A methionine on one of the target's helices lay at the heart of the binding site, flanked by other hydrophobic side chains and an arginine. The target was a transcriptional regulator with an XRE-family helix-turn-helix domain, and the binder was an 81-residue miniprotein. None of these binders was made or assayed, so all structures and binding effects are predictions.

Target sequence: MRPRNNAAMQRYREEYHRCCGDLVRQLRTEKGWSLADFSRETGISVPWLRKFEENRLTTNYSMRLQMQMVQALGFGVMEIHQFYKRVDEMTETSVGPPPWLINNKKERTSKMGGSDRGSS

Starting binder: MSKKARKLLEMFAKGEDPKEVAELAIEVVEKSKKQGMKMVALMILMVISQKHPSLRSELASIIEDAFDSIDFPPSESDLEQ

Predicted starting complex, target first:
């Protein structure tokens, strides 16, 4: 359980998952792959892949399956952080920066008068 | 990016001793507050497990437990170093 159940954090998380599915779909279609092609390349069923891309899976879907998809799309060990960075960028474009960065920004501004509690 | 996560990527890229790389990757998986870096460390462990059968049995449960524990996006609690 996350210690902060902030509505803004939840909104960012939900959009992150949507953007993750969108990026996977974008990359798959750029390769000219149907869902059947993607299924063959990953060993993952078409129904599961469709639900992932459409953000219809729950937040508890298997990270091993996600790694297999992203590797098939060209993101190996040295590239996989770039996939997640692109998702972050897409999410920020959609709903703004991560809420915890906004809090850090506000705390940095308040340090001019006093520094007792500068961060959240 | 933490010092340990940066060191891990550097050691892996240089092809340093796989046991030492695996030990650092395990530490990153267990202690990192950043889920993206846990994923990098996990992928490194899988590569080492595949290339070095002598380490495979030692790493197997660690890899499975880590996959079960990773949640994305990175949690707001990951803001604590």
């Amino acid at each position: 359980m996350r210690p902060r159940n902030n509505a803004a954090m939840q909104r960012y998380r939900e959009e992150y998952h949507r953007c993750c599915g969108d990026l996977v779909r974008q990359l798959r279609t750029e390769k000219g792959w149907s869902l059947a092609d993607f299924s063959r390349e990953t060993g993952i069923s078409v129904p599961w892949l469709r639900k992932f891309e459409e953000n219809r899976l729950t937040t508890n879907y298997s990270m091993r399956l996600q790694m297999q998809m992203v590797q098939a799309l060209g993101f190996g060990v040295m590239e996989i952080h770039q996939f997640y960075k692109r998702v972050d960028e897409m999410t920020e474009t959609s709903v703004g920066p991560p809420p915890w960065l906004i809090n850090n920004k506000k705390e940095r501004t308040s340090k001019m008068g006093g520094s007792d509690r500068g961060s959240s | 990016m933490s010092k340990k996560a940066r060191k891990l990527l550097e050691m892996f890229a240089k092809g340093e001793d796989p046991k030492e790389v695996a030990e650092l990757a395990i530490e990153v998986v267990e202690k990192s507050k950043k889920q993206g870096m846990k994923m990098v460390a996990l992928m490194i462990l899988m590569v080492i497990s595949q290339k070095h059968p002598s380490l495979r049995s030692e790493l197997a449960s660690i890899i499975e437990d880590a996959f079960d524990s990773i949640d994305f996006p990175p949690s707001e609690s990951d803001l604590e170093q």

At the start, the binder's third helix laid Met39, Met43 and Met46 against that methionine, target Met67. Its fourth helix reached target Met63 and Arg64, and the following loop ran past target Arg13, Tyr16 and His17. Each step changed the template, meaning the best design up to that point.

## Step 1: Positions 72 and 76

F72A with E76M gave a predicted loss, and the template stayed. In the binder's loop, Phe72 had packed against a target patch including Tyr16, His17, Tyr61 and Met63, while Glu76 lay against target Arg2, Arg4 and Met9. Shrinking the ring to a methyl group or removing an acid beside arginines could each have hurt, but the variant had no reliable pose to show which.

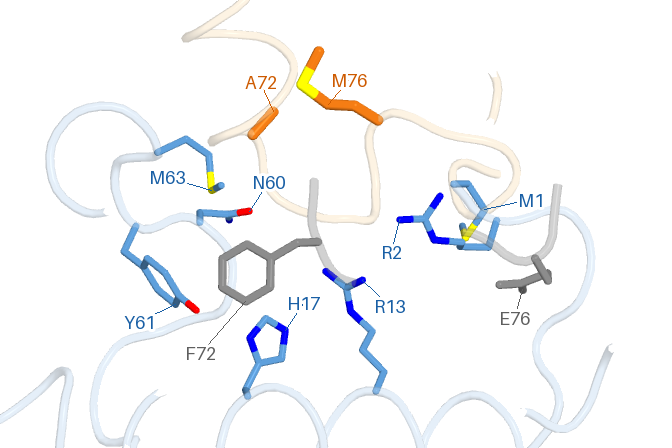
F72A and E76M are overlaid on the earlier pose near target Arg2, Arg13, His17 and Tyr61, with old side chains gray, new ones orange and target residues blue. In every panel, a dashed line is a polar contact in that particular model; some don't hold up in repeat predictions, and the text doesn't count them.

## Step 2: Positions 12, 67 and 72

F12Y, F67L and F72Q together made a better predicted binder, which became the template. Tyr12, in the binder's first helix, still rested on target Val77. Leu67, in the fourth, kept target Met63 but let go of Arg64 and Met67. Gln72 surrendered the ring's packing while preserving a backbone hydrogen bond to target His17.

The pose shifted, bringing binder Leu42 onto target Met67. Less bulky side chains may have let the binder settle differently, though no single change could be credited.

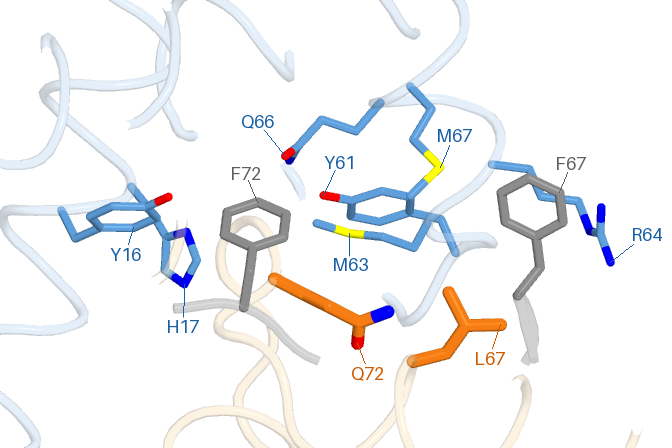
F72Q and F67L are shown with target Tyr16, His17, Met63, Arg64 and Met67.

## Step 3: Positions 12, 39 and 78

Y12L, M39F and D78N were computed to be strongly unfavorable and were discarded. No dependable pose emerged. In the template, binder Met39 fitted among target Met63, Met67 and Tyr84, where a rigid ring might not substitute for a flexible chain. Leucine at binder position 12 also removed the ring covering target Val77, whereas binder Asp78 had no stable contact to lose.

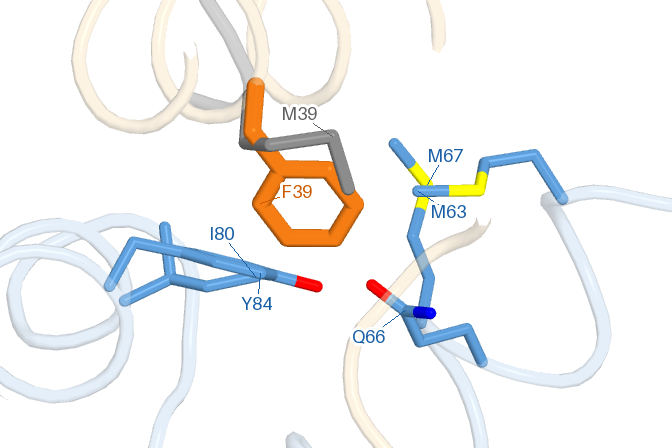
M39F is overlaid on the earlier pose among target Met63, Met67, Ile80 and Tyr84.

## Step 4: Positions 39 and 81

Pairing M39E with Q81M produced a large predicted loss, so neither was kept. The complex could not be placed with confidence. Binder Gln81, at the chain's end, had only grazed target Asn6, making position 39 the likelier cause. Burying a carboxylate between target Met63 and Met67 would strip away its water without supplying a countercharge.

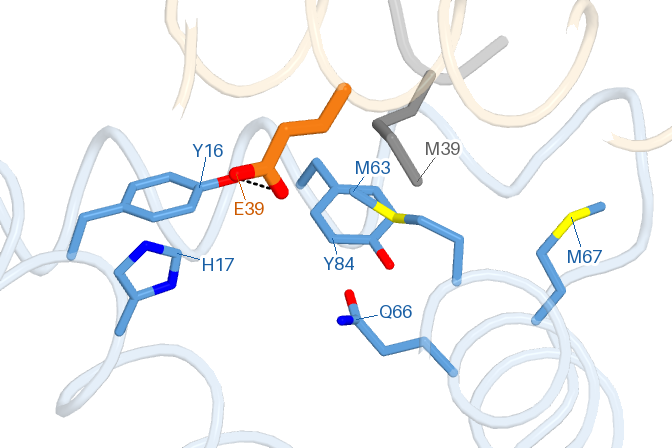
M39E is shown with target Tyr16, Met63, Gln66, Met67 and Tyr84.

## Step 5: Positions 9 and 78

The variant carrying L9K and D78Q was a much poorer predicted binder and was set aside. Leu9, in the binder's first helix, had packed on target Val77 and Met78, while binder Asp78 had no regular partner. The new pose was uncertain, but a charged lysine plausibly suited that greasy surface less well than leucine.

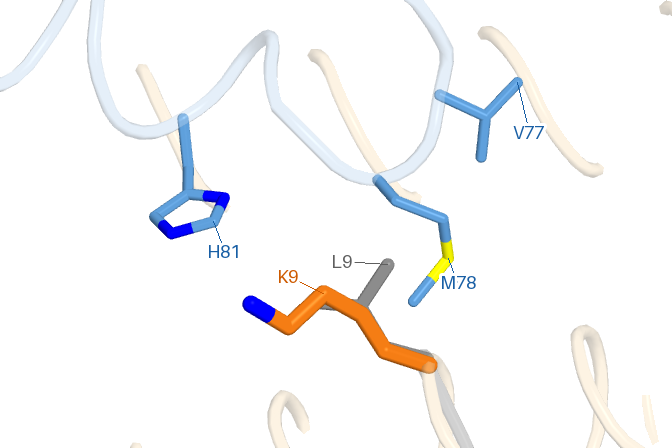
L9K is shown beside target Val77, Met78 and His81.

## Step 6: Positions 40 and 50

V40T and Q50K, both in the third helix, brought a predicted gain and entered the template. Binder Val40 had packed on target Ile80 and His81. Threonine, similar in shape but bearing a hydroxyl, only brushed these and target Val77. Binder position 50 made no lasting contact before or after, so the contacts did not explain the gain.

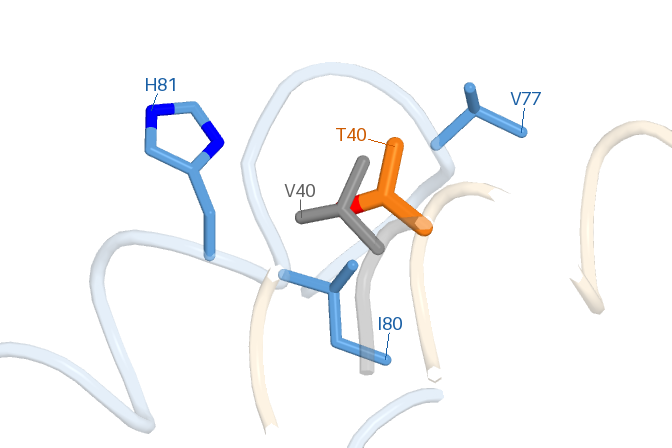
V40T is shown beside target Val77, Ile80 and His81.

## Step 7: Positions 1 and 42

M1I with L42A was computed to be unfavorable, leaving the template as it was. The binder's N-terminal Met1 had rested on target His81, and its Leu42 on target Met67. Neither replacement held on to its partner. Both have less reach, so lost packing was a reasonable explanation, with each one's share unknown.

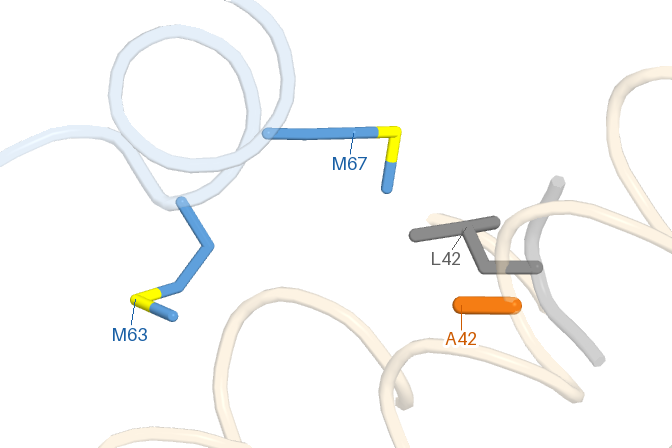
L42A is shown near target Met63 and Met67.

## Step 8: Positions 42 and 74

A large predicted loss followed L42Q and P74V, and both were dropped. The variant yielded no trustworthy pose. Glutamine put a polar amide where binder Leu42 had covered target Met67, consistent with that position needing a sizeable hydrophobe. Valine replaced a loop proline that had lain on target Trp100, and its branching may have disturbed the loop.

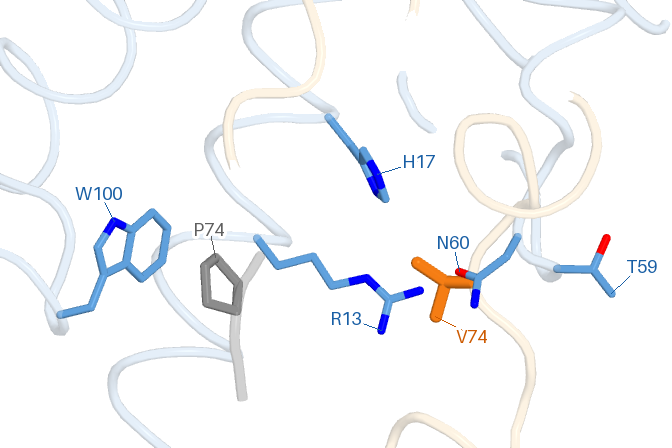
P74V is overlaid on the earlier pose near target Arg13, His17 and Trp100.

## Step 9: Positions 43 and 52

M43A and H52N made a poorer predicted binder, which was not retained. Met43 had stretched from the binder's third helix across target Met67, Gln71, Gly76, Val77 and Ile80, a surface that alanine only skimmed. Binder position 52 had no steady partner either way.

The pose moved: binder Val47 reached target Val77, but binder Met1 left target His81 and binder Pro74 traded target Trp100 for Arg13. The cost could have come from lost packing, this rearrangement or H52N.

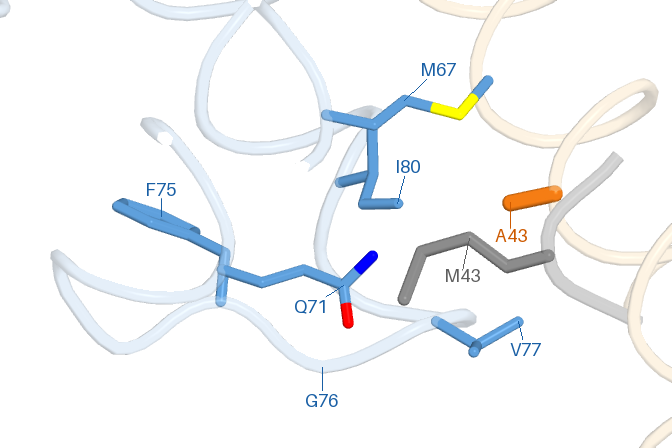
M43A is shown with target Met67, Gln71, Gly76, Val77 and Ile80.

## Step 10: Positions 71 and 74

D71A with P74G gave a large predicted gain, and the pair joined the template. In the binder's loop, Asp71 had made only glancing contact with target His17, Tyr61 and Gln66. Ala71 packed on target Tyr61, Met63 and Gln66 and formed a backbone-to-backbone hydrogen bond with that tyrosine.

Gly74 loosened the contact with target Trp100, but binder Pro73 gained packing on target Tyr12 and a backbone hydrogen bond to target Arg13. Binder Leu42 also reached target Met63. A small uncharged residue and a flexible glycine probably let the loop lie closer, although their effects were not separated.

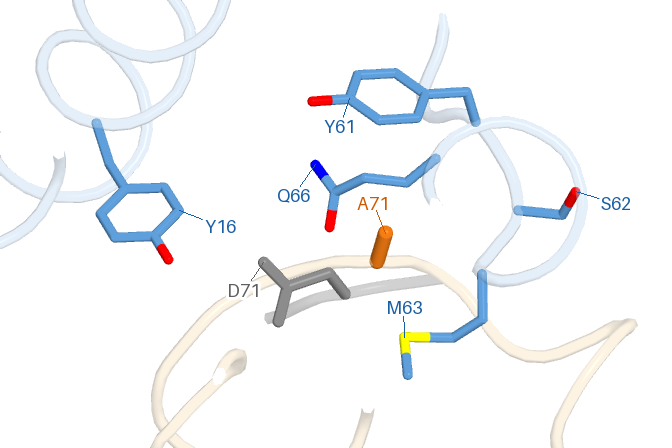
D71A is shown with target Tyr16, Tyr61, Ser62, Met63 and Gln66.

## Step 11: Positions 26, 35 and 81

I26T, Q35L and Q81D were computed to be highly unfavorable, and the template stood. Gln35, in the binder's third helix, had packed on target Tyr16 and Tyr84 and hydrogen-bonded to target Gln66. Leucine could not make that bond and lay against target Tyr12, Arg13 and Tyr16 in a shifted pose, while binder Lys33 lost target Trp100.

Binder positions 26 and 81 had no consistent target contact. The missing amide may have mattered, as may the effect of a polar threonine on the binder's second helix.

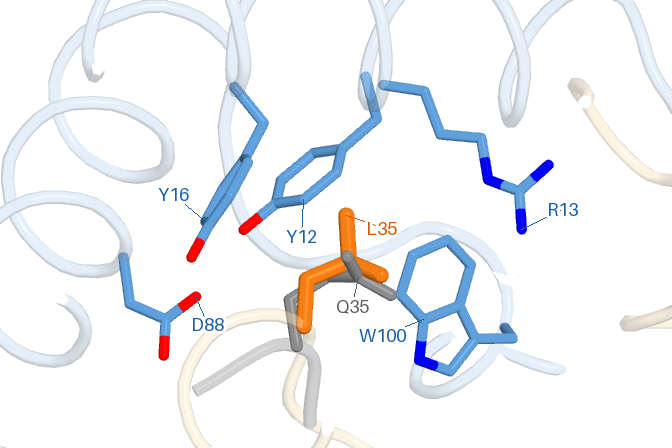
Q35L is shown near target Tyr12, Arg13, Tyr16 and Trp100, with the old binder overlaid on the new pose.

## Step 12: Positions 67, 72 and 81

Combining L67Q, Q72A and Q81M made a far poorer predicted binder, so all were abandoned. By now, binder Leu67 packed on target Arg64 and Met67 and made backbone hydrogen bonds with target Met63 and Arg64, while binder Gln72 lay on target Arg13. Both positions lost their contacts as the pose shifted, and binder position 81 remained unengaged. Glutamine has the same backbone groups as leucine, so the hydrophobic side chain may have helped hold those groups in place.

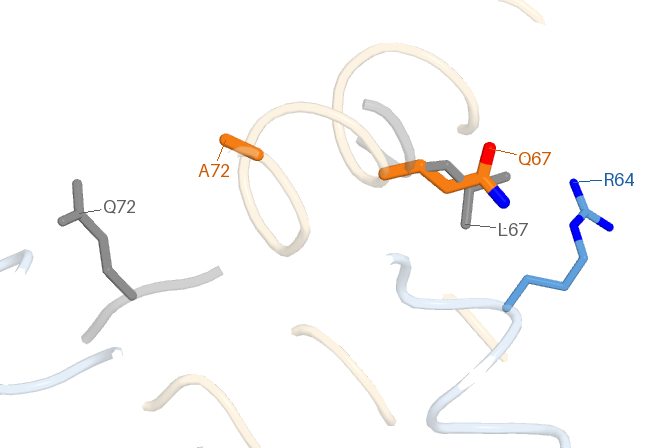
L67Q and Q72A are shown with target Arg64, with the old binder overlaid on the new pose.

## Step 13: Positions 43 and 69

M43I and S69M led to a large predicted loss and went no further. No convincing pose was found. Isoleucine branches next to the backbone and might have crowded the surface around target Met67 and Val77 that binder Met43 had followed. Alternatively, enlarging binder Ser69 could have disrupted the loop's backbone hydrogen bond with target Met63.

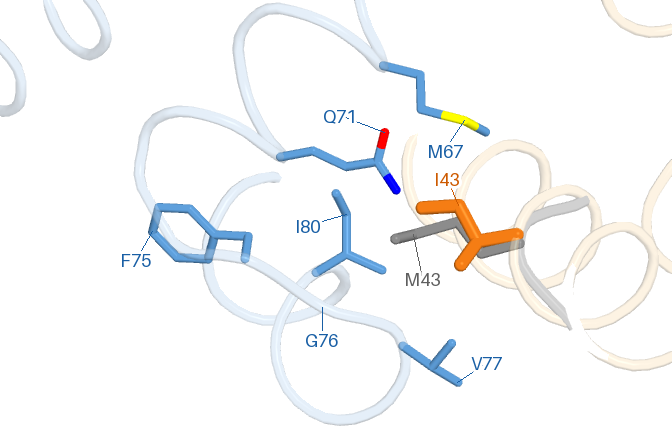
M43I is overlaid on the earlier pose among target Met67, Gln71, Val77 and Ile80.

## Step 14: Positions 12 and 70

Y12K with I70L was computed to be very unfavorable, and the template was unchanged. Binder Tyr12 had covered target Val77 and Met78, and binder Ile70 had leaned on target Asn60 from the loop. With the new pose unresolved, the cause was uncertain, but a lysine again faced the hydrophobic patch involved in step 5.

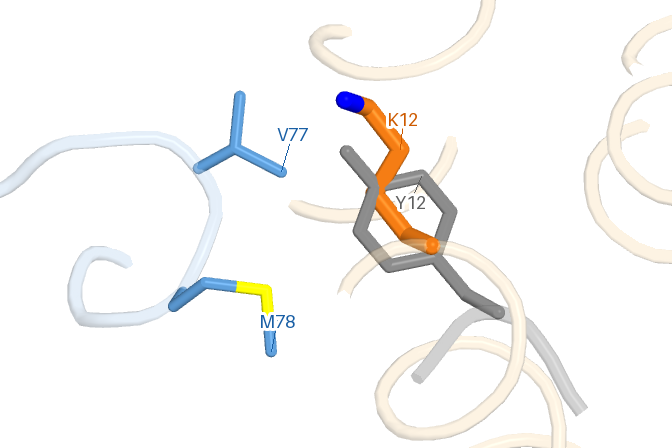
Y12K is shown beside target Val77 and Met78.

## Step 15: Positions 39 and 71

M39R and A71V resulted in a large predicted loss and were not carried forward. Binder Arg39 kept target Met63 and Met67 but lost the methionine's contacts with target Gln66, Ile80 and Tyr84. Binder Val71 lost the backbone bond to target Tyr61 and only grazed target Met63 as the pose shifted. The charge probably fitted poorly in one site, and the extra bulk in the other.

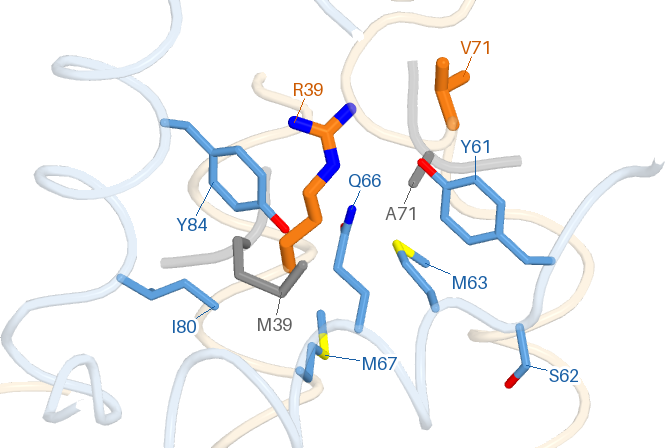
M39R and A71V are shown with target Tyr61, Met63, Gln66, Met67, Ile80 and Tyr84.

## Step 16: Positions 29, 43 and 70

V29L, M43A and I70P made a better predicted binder, the new template. Leu29, in the binder's second helix, just reached target Met63, where valine had made no steady contact. Binder Ala43 retained only target Met67. Binder Pro70 lay lightly along target Asn60 through Met63 and may have stiffened the loop, while binder Lys33 and Lys34 gained packing on target Leu101.

M43A had been part of a predicted loss in step 9. Here the template and companion changes differed, so alanine was tolerated without being shown to help.

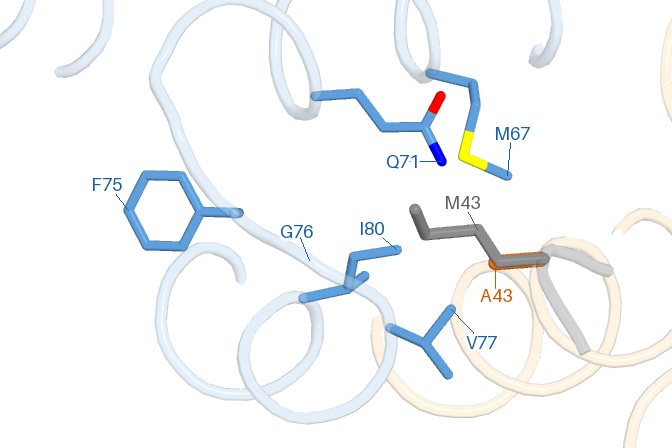
M43A is shown in this variant with target Met67, Gln71, Val77 and Ile80.

## The resulting design

The best design overall came from step 16. It was a much better predicted binder than the start, with a confidently modelled interface, and carried F12Y, V29L, V40T, M43A, Q50K, F67L, I70P, D71A, F72Q and P74G.

Final binder: MSKKARKLLEMYAKGEDPKEVAELAIEVLEKSKKQGMKMTALAILMVISKKHPSLRSELASIIEDALDSPAQPGSESDLEQ

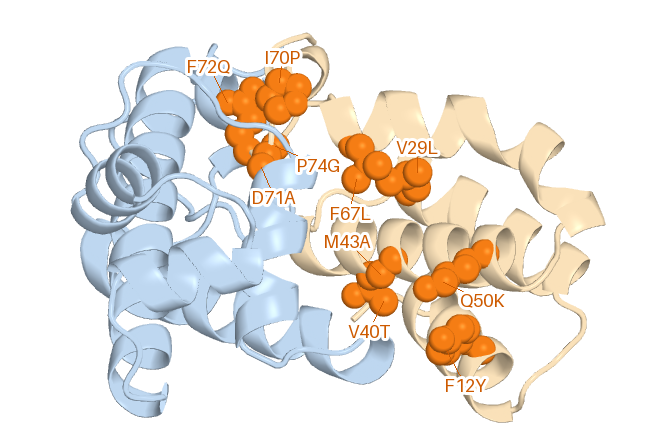
The final complex is shown with the target pale blue, the binder pale orange and side chains that differ from the start as orange spheres.

## What the target wanted

Because changes came in groups, these preferences were inferences. The predictions favored hydrophobic cover for two target patches: binder Met39 and Leu42 over target Met63 and Met67, and binder Leu9 and Tyr12 over the patch formed by target Val77 and Met78. Binder position 43 could hold methionine or, in a suitable setting, alanine.

They also favored a close backbone fit along target Tyr61 through Arg64, made by binder Leu67, Ser69 and a small, uncharged Ala71. Binder Pro73 and Gly74 hydrogen-bonded through their backbones to target Arg13. Around these contacts, binder Gln35 rested on target Tyr84, and acids paired with arginines: binder Glu64 and Asp68 with target Arg64, and binder Glu76 with target Arg13.

The predictions argued against charges at binder positions 9, 12 and 39, an aromatic ring at 39, polar side chains at 42 and 67, alanine at 42 or 72, and branched side chains at 43, 71 and 74.